Designing an antibody Fv against the flagellar rod protein FlaI

The target is FlaI from Vibrionaceae: MQALLSQLSDIDEQLLAVLYSESVDSDEMARLLDKRKQCLAEITVSSEKPGLAVWTEATARTKRLFILIKTQRDSAAAQVNQFKKGRKSVQLYKKFE

The starting Fv, numbered sequentially along each chain, is: VH: QVQLQESGAGLVKPSETLSLTCGVAGGSISRQLWSWIRQPPGKGLEWIGEINNSKVTIYNPSLKSRVTISVDTSKSQFSLKLSSVTAADTAVYYCARLERPRSFYFLFAYWGQGTLVTVSS VL: DIQMTQSPSILSASVGDRVTITCRASQSISSYLAWYQQKPGKAPTLVIYDAKKLQSGVPSRFSGTESGTEFTLTISSLQPDDFATYYCQQYLDLPWTFGQGTKLEIK

This is the structural model for those sequences.
């Protein structure tokens, strides 16, 4: 359990670093979000429960990350509308939608 | 050494928009969050919201419908607009910066001197 | 929202006294608690962060404790410069919230 909670915290630190960069690396964000989903799945099926204090922290981090990610998605959607006039591939859309 | 200073009109009429600017001088830190906090006379402190250099905002839900925070990196300034003001919005307004955000905990380590804004007819 | 409740609202003390100000969180906030000092007409200044850590430049007579959801700020030997209003603030979860303040006055 402690190893999984430490892994979740490390993923969340890396997500925060990506989201505060001047130019958000969408591929790195998608990779970290997938790793986060896998880590949470392992925590959920574990017979050992996380401690209240650690899980309270994780819940608060999740709330903050969600706000930042949602804001980034809205900004990326606005940029893509500007580029629809014959510019970049729509693969970026699929990663954020 | 970071220095913050608020500026703007000290008197605003009811139903109008309160508008403040925070000038930032001295030093540059790679991960910066800029915040507005207010204090009604003789009362406690209320966090208004924050913005990063990527222009991502987070607002106090109690004010969200009336608040806009923006940043101008070329002028090293960030601003507050609070619409539809009433006498309840009379307060000292502080700008602040978080110091050393390296986990998910953020502190208001640097504060401006504060500026009183009075909402009155 | 996480509510922060301070006690007492007003504390009268003399120079040299040991004083303790209490702050209680409405839920677990781990150690994500700061203490600020504010003098009249001035901005707040950070005194304690992470519940127990002294900010740089703060005298060692200031200390913090935590027990569950209860936090204290203690001044071991009160000096004239310490008469001010003190606020706690939680920074675990949004929105960031402050206690209502404790005014420390000369007796």
């Amino acid at each position: 359990m402690q190893a999984l909670l430490s892994q979740l915290s490390d993923i969340d630190e890396q997500l925060l670093a990506v989201l505060y960069s001047e130019s958000v690396d969408s591929d790195e964000m998608a990779r970290l979000l997938d790793k986060r989903k896998q880590c949470l799945a392992e925590i959920t099926v574990s017979s050992e429960k996380p401690g209240l204090a650690v899980w309270t922290e994780a819940t608060a981090r999740t709330k903050r990350l969600f706000i930042l990610i949602k804001t980034q998605r809205d900004s990326a959607a606005a940029q893509v509308n500007q580029f629809k006039k014959g510019r970049k591939s729509v693969q970026l859309y699929k990663k954020f939608e | 050494q970071v220095q913050l200073q608020e500026s703007g009109a000290g008197l605003v009429k009811p139903s109008e928009t309160l508008s403040l600017t925070c000038g930032v001088a001295g030093g540059s830190i790679s991960r910066q969050l800029w915040s507005w906090i207010r204090q009604p006379p003789g009362k406690g402190l209320e966090w208004i919201g924050e913005i990063n250099n990527s222009k991502v905002t987070i607002y106090n839900p109690s004010l969200k419908s009336r608040v806009t925070i923006s940043v101008d990196t070329s002028k090293s300034q960030f601003s507050l607009k609070l619409s539809s003001v009433t006498a309840a919005d009379t307060a000292v307004y502080y700008c602040a910066r978080l110091e050393r955000p390296r986990s998910f905990y953020f502190l208001f380590a640097y504060w401006g001197q504060g500026t009183l804004v009075t909402v009155s007819s | 929202d996480i509510q922060m409740t301070q006690s007492p609202s007003i504390l009268s003390a003399s120079v040299g006294d040991r004083v303790t100000i209490t702050c209680r969180a409405s839920q677990s906030i781990s150690s994500y608690l700061a203490w600020y000092q504010q003098k009249p007409g001035k901005a707040p200044t950070l005194v304690i962060y992470d519940a127990k850590k002294l900010q740089s430049g703060v005298p060692s007579r200031f200390s913090g404790t935590e027990s569950g959801t209860e936090f204290t700020l203690t001044i071991s030997s009160l000096q004239p410069d310490d008469f001010a209003t003190y606020y706690c603030q939680q920074y675990l979860d949004l929105p960031w919230t402050f206690g209502q303040g404790t005014k420390l006055e000369i007796k």

All structures and changes in binding described here are computed, not measured.

The first round puts aspartate in place of light Ser30, in CDR-L1, and is predicted to be deleterious. The serine hydrogen-bonds to target Glu57, so an aspartate would probably face a like charge. The variant cannot be placed reliably on the target, however, so repulsion remains an inference. The starting design stays as the parent.

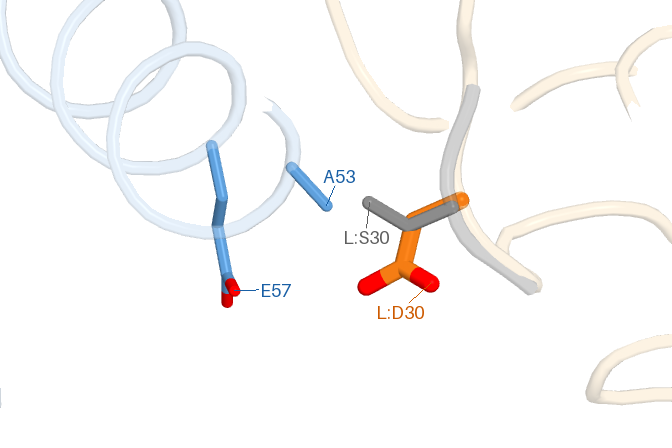
Aspartate (orange) in place of light Ser30 (gray), with target Ala53 and Glu57 (blue). The close-ups each come from a single predicted structure, whose polar contacts are dashed; only those that persist from model to model count as bonds in the text.

Threonine in place of heavy Asn52, in CDR-H2, is predicted to be neutral. Either side chain rests against target Tyr20. Heavy Asn53 and Ser54 pick up hydrogen bonds to the target backbone at Tyr20 and Leu19, but to no net benefit, and asparagine stays.

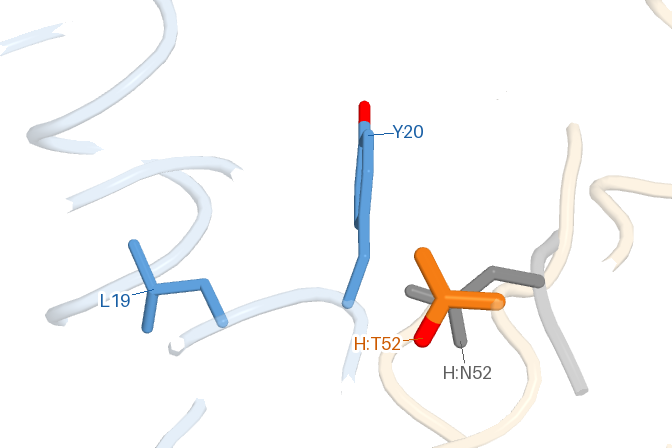
Threonine in place of heavy Asn52, with target Leu19 and Tyr20.

Further along that loop, leucine in place of heavy Ile58 scores level with the parent. It keeps the contact with target Ile67 and reaches Leu68 too. This hydrophobic patch seems to accept either isomer, and the parent is unchanged.

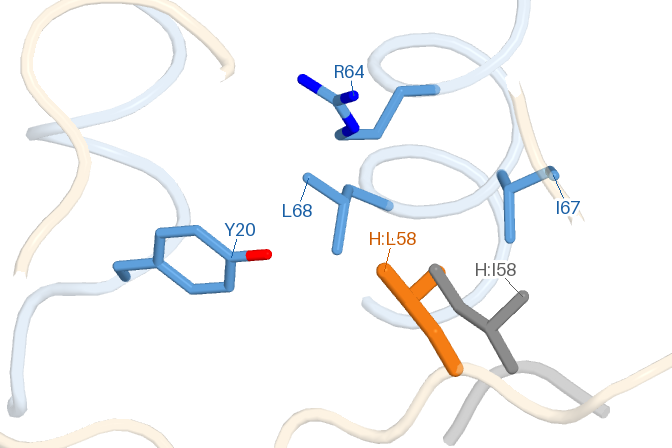
Leucine in place of heavy Ile58, with target Ile67 and Leu68.

In CDR-H3, phenylalanine in place of heavy Tyr105 is predicted to stabilize the complex. The tyrosine has no consistent partner on the target, whereas phenylalanine lies against target Glu57 and Ala60. Without a hydroxyl to desolvate, the ring may settle more easily onto the helix. This variant becomes the parent.

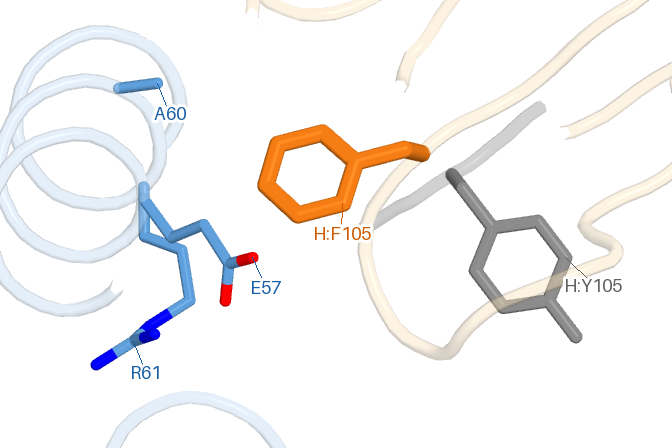
Phenylalanine in place of heavy Tyr105, with target Glu57, Ala60 and Arg61.

Leucine in place of heavy Val56, in CDR-H2, comes out ahead in the prediction. Valine touches target Tyr20, while the longer leucine reaches Leu19, Leu68, Thr71 and Gln72. Covering that largely nonpolar surface probably accounts for the gain, although nearby hydrogen bonds also rearrange. The leucine is carried forward.

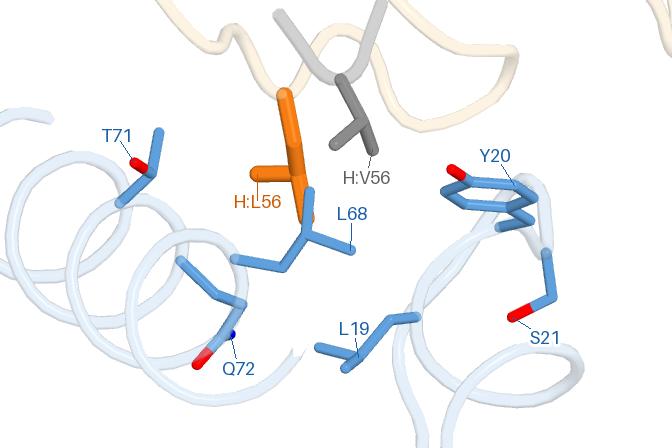
Leucine in place of heavy Val56, with target Leu19, Tyr20, Leu68, Thr71 and Gln72.

The next round tries proline in place of heavy Ser103, in CDR-H3, and predicted binding holds steady. A hydrogen bond to target Glu13 gives way to packing against the same residue, which suggests the bond is dispensable. The parent keeps serine.

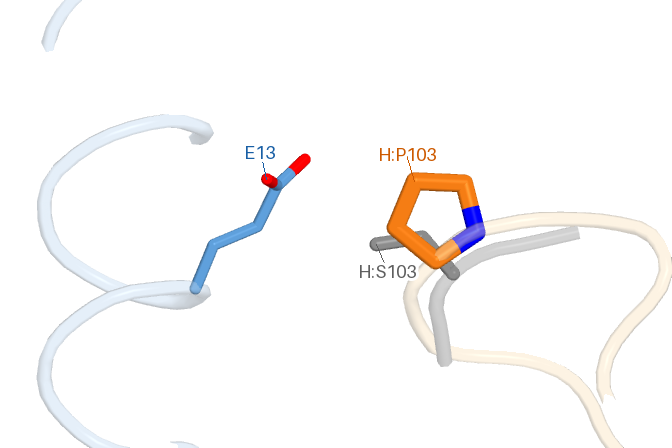
Proline in place of heavy Ser103, with target Glu13.

Histidine in place of heavy Leu56 is predicted to diminish binding sharply. The imidazole touches and hydrogen-bonds to target Gln72, but gives up Leu19, Leu68 and Thr71. A polar contact appears to be poor compensation for that hydrophobic burial, and leucine stays.

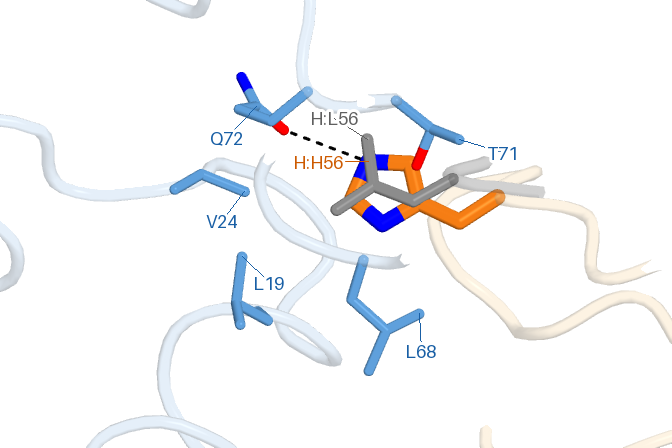
Histidine in place of heavy Leu56, with target Leu19, Leu68, Thr71 and Gln72.

Tyrosine in place of heavy Phe106, together with valine in place of light Ser30, scores above the parent. In CDR-H3, either ring lies against target Arg64. In CDR-L1, the serine by now only grazes target Ala53 and Glu57, whereas valine sits against Ala53 and Thr56. Neither substitution is tested alone, so the credit cannot be divided. Both are carried forward.

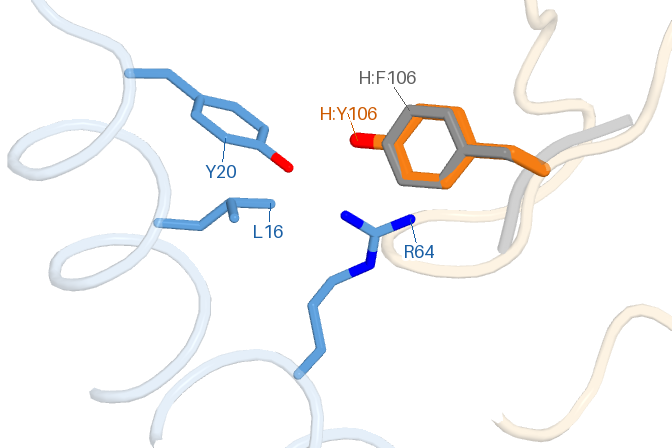
Tyrosine in place of heavy Phe106, with target Leu16, Tyr20 and Arg64.

Asparagine in place of heavy Ser54, in CDR-H2, is predicted to be neutral. Serine hydrogen-bonds to the backbone of target Leu19; asparagine bonds to the backbone of Tyr20 and Ser21 instead and touches Glu22. It looks like an even exchange where the helix runs into a loop, and it is not adopted.

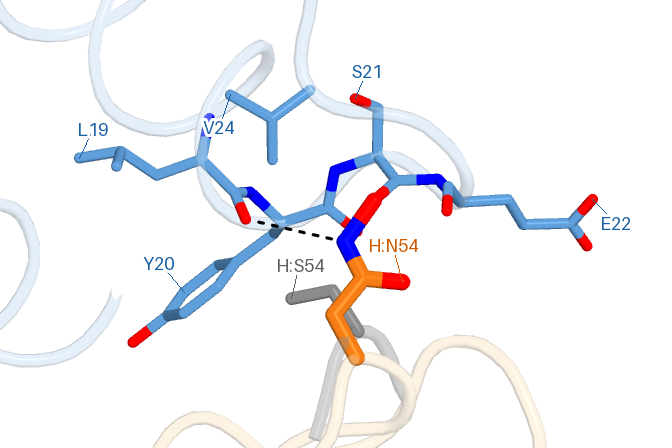
Asparagine in place of heavy Ser54, with target Leu19, Tyr20, Ser21 and Glu22.

With valine in place of light Leu94, in CDR-L3, the design scores about the same as the parent. Side-chain contact with target Arg64 goes, but the hydrogen bond to target Lys63 survives, as one might expect of a bond made by the antibody's main chain. Leucine is retained.

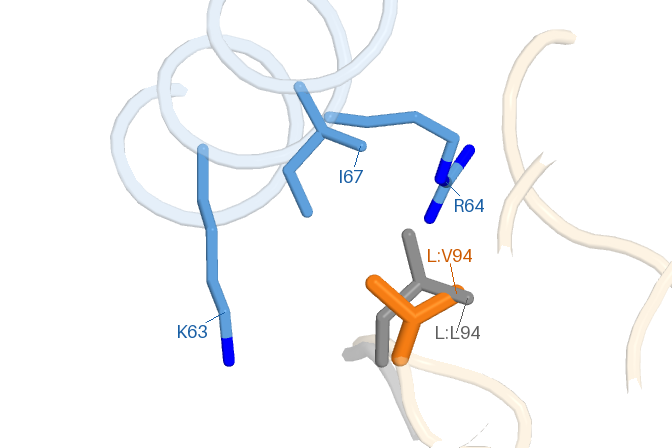
Valine in place of light Leu94, with target Lys63, Arg64 and Ile67.

Lysine in place of light Tyr32, in CDR-L1, comes out even in the prediction. Tyrosine both leans on and hydrogen-bonds to target Glu57, while lysine forms a salt bridge with it. The charge pair presumably just repays the loss of the ring, and tyrosine stays.

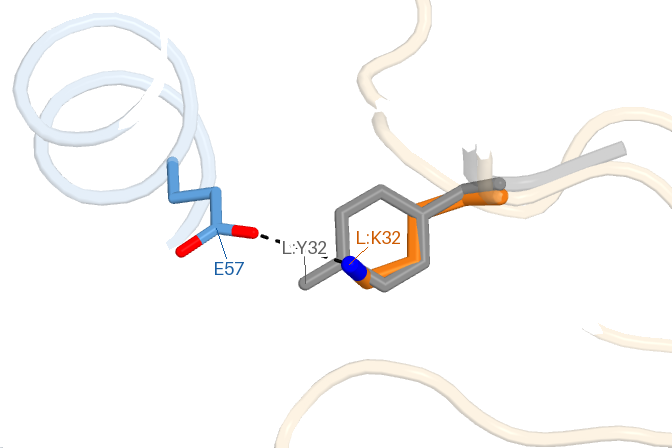
Lysine in place of light Tyr32, with target Glu57.

Arginine in place of light Leu92, in CDR-L3, scores far below the parent. It preserves the contacts with target Thr56 and Ala60 and even hydrogen-bonds to the Thr56 backbone, but light Val30 loses its hold on target Ala53 and Thr56. A long, charged side chain may crowd its neighbor and be costly to bury here. The variant is dropped.

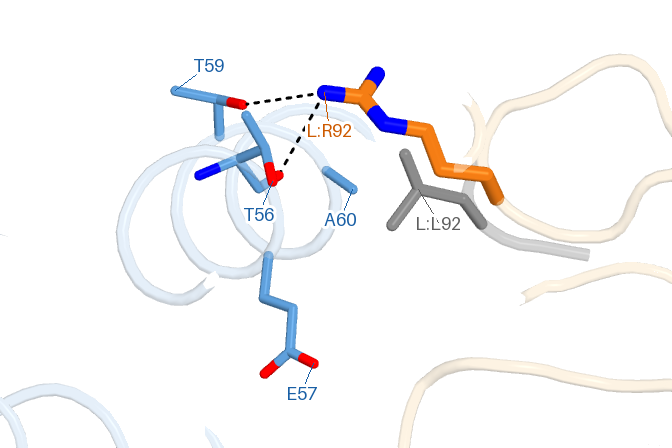
Arginine in place of light Leu92, with target Thr56, Glu57, Thr59 and Ala60.

Lysine in place of heavy Tyr106, combined with aspartate in place of light Leu92, is predicted to destabilize the complex severely. In the parent, the tyrosine meets target Arg64 and the leucine covers target Thr56 and Ala60. No reliable bound structure emerges for the variant, so contacts cannot explain the result. Either new charge could be responsible, and neither is kept.

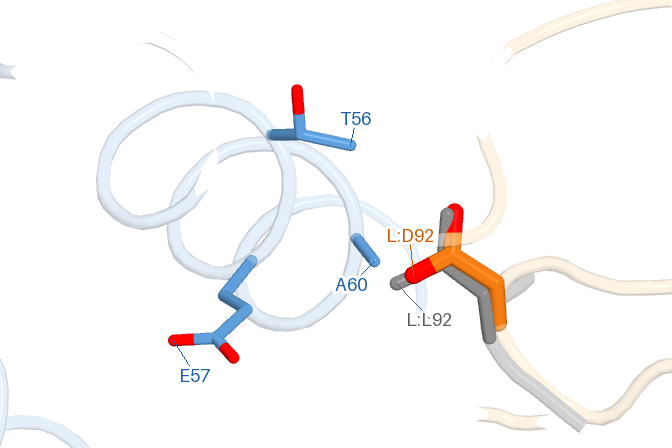
Aspartate in place of light Leu92, overlaid on the parent's pose, with target Thr56, Glu57 and Ala60.

Tyrosine in place of light Trp96, in CDR-L3, is predicted to boost binding. Tryptophan only brushes target Arg64, whereas tyrosine hydrogen-bonds to it, plausibly complementing the salt bridge from heavy Glu50. CDR-H3 also adjusts: heavy Arg100 gains a salt bridge with target Glu13, and heavy Tyr106 leaves Arg64. This variant becomes the parent.

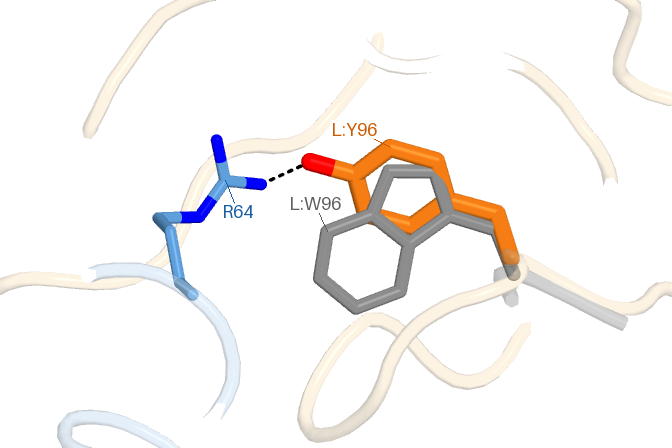
Tyrosine in place of light Trp96, with target Arg64.

On this parent, asparagine in place of heavy Ser54 again makes no predicted difference. It keeps the hydrogen bond to the backbone of target Ser21, loses the one to Leu19 and adds contact with Glu22. Either small polar residue seems to serve, and serine remains.

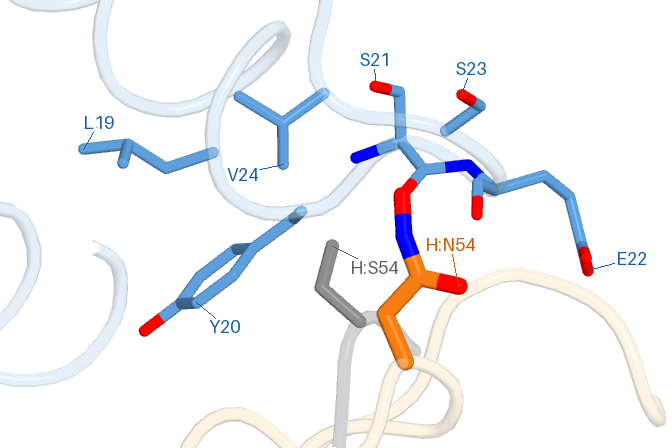
Asparagine in place of heavy Ser54, with target Leu19, Ser21 and Glu22.

Tryptophan in place of heavy Glu50, in CDR-H2, paired with glutamine in place of light Tyr96, comes out behind in the prediction. Target Arg64 loses both its salt bridge and the tyrosine's hydrogen bond: tryptophan scarcely reaches it, and glutamine finds no lasting contact. That loss is the likely cause, though the share of each substitution is unknown. The parent stands.

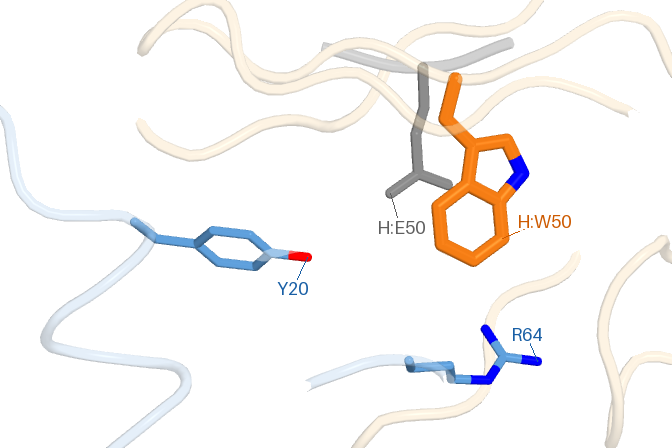
Tryptophan in place of heavy Glu50, with target Tyr20 and Arg64.

Proline in place of heavy Ser103, tried on the current parent, is predicted to be neutral. The serine now hardly meets target Glu13. Proline and heavy Phe104 both make contact with that glutamate, but heavy Arg100 loses its salt bridge to it, and the effects may cancel. Serine is kept.

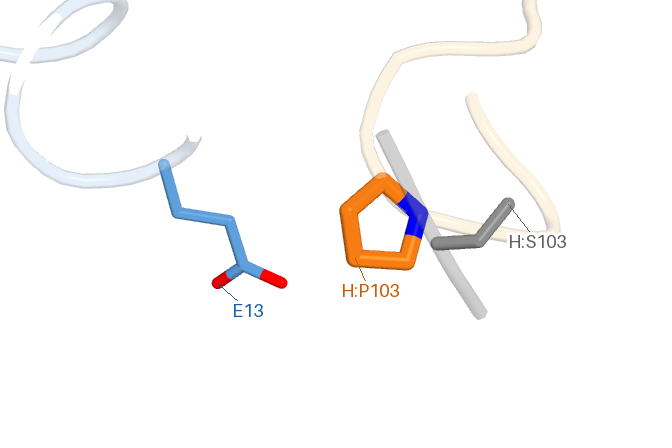
Proline in place of heavy Ser103, with target Glu13.

The best design therefore carries heavy Leu56, Phe105 and Tyr106 with light Val30 and Tyr96, and it scores far above the starting Fv in the prediction. Its sequence is: VH: QVQLQESGAGLVKPSETLSLTCGVAGGSISRQLWSWIRQPPGKGLEWIGEINNSKLTIYNPSLKSRVTISVDTSKSQFSLKLSSVTAADTAVYYCARLERPRSFFYLFAYWGQGTLVTVSS VL: DIQMTQSPSILSASVGDRVTITCRASQSIVSYLAWYQQKPGKAPTLVIYDAKKLQSGVPSRFSGTESGTEFTLTISSLQPDDFATYYCQQYLDLPYTFGQGTKLEIK

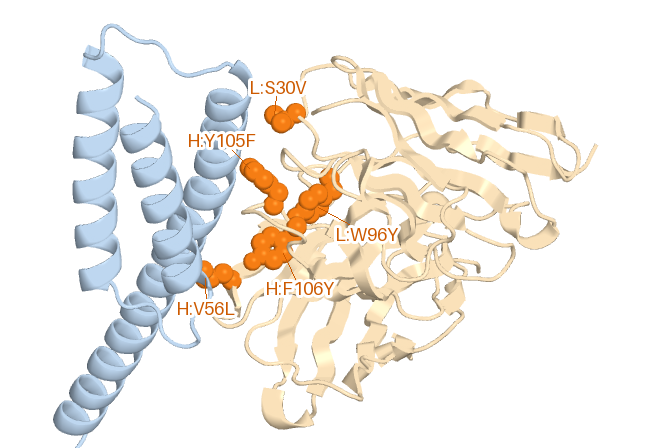
The whole final complex, with the target pale blue, the Fv pale orange and the substituted side chains as orange spheres.

Against FlaI, the predictions favor a binder that lays hydrophobic side chains on the helices and gives target Arg64 polar partners, here a carboxylate at heavy 50 and a tyrosine at light 96. They favor leucine at heavy 56, long enough to reach target Leu19 and Leu68, and phenylalanine at heavy 105 against target Glu57, Ala60 and Arg61. Heavy Tyr106 and light Val30 are favored as a pair, and light 92 does best with its leucine over target Ala60. Heavy Phe104 nestles among target Asp12, Leu16, Arg61, Arg64 and Leu65, heavy Leu33 meets target Tyr20, and light Asp93 pairs with target Lys63, though no round tests their importance.

Heavy 52, 54, 58 and 103 and light 32 and 94 tolerate the alternatives tried, without predicted gain. The changes to avoid are aspartate at light 30, histidine at heavy 56, arginine at light 92, charges at heavy 106 and light 92 together, and stripping target Arg64 of its polar partners. In these models, a new hydrogen bond is no guarantee of improvement, least of all when it costs hydrophobic packing.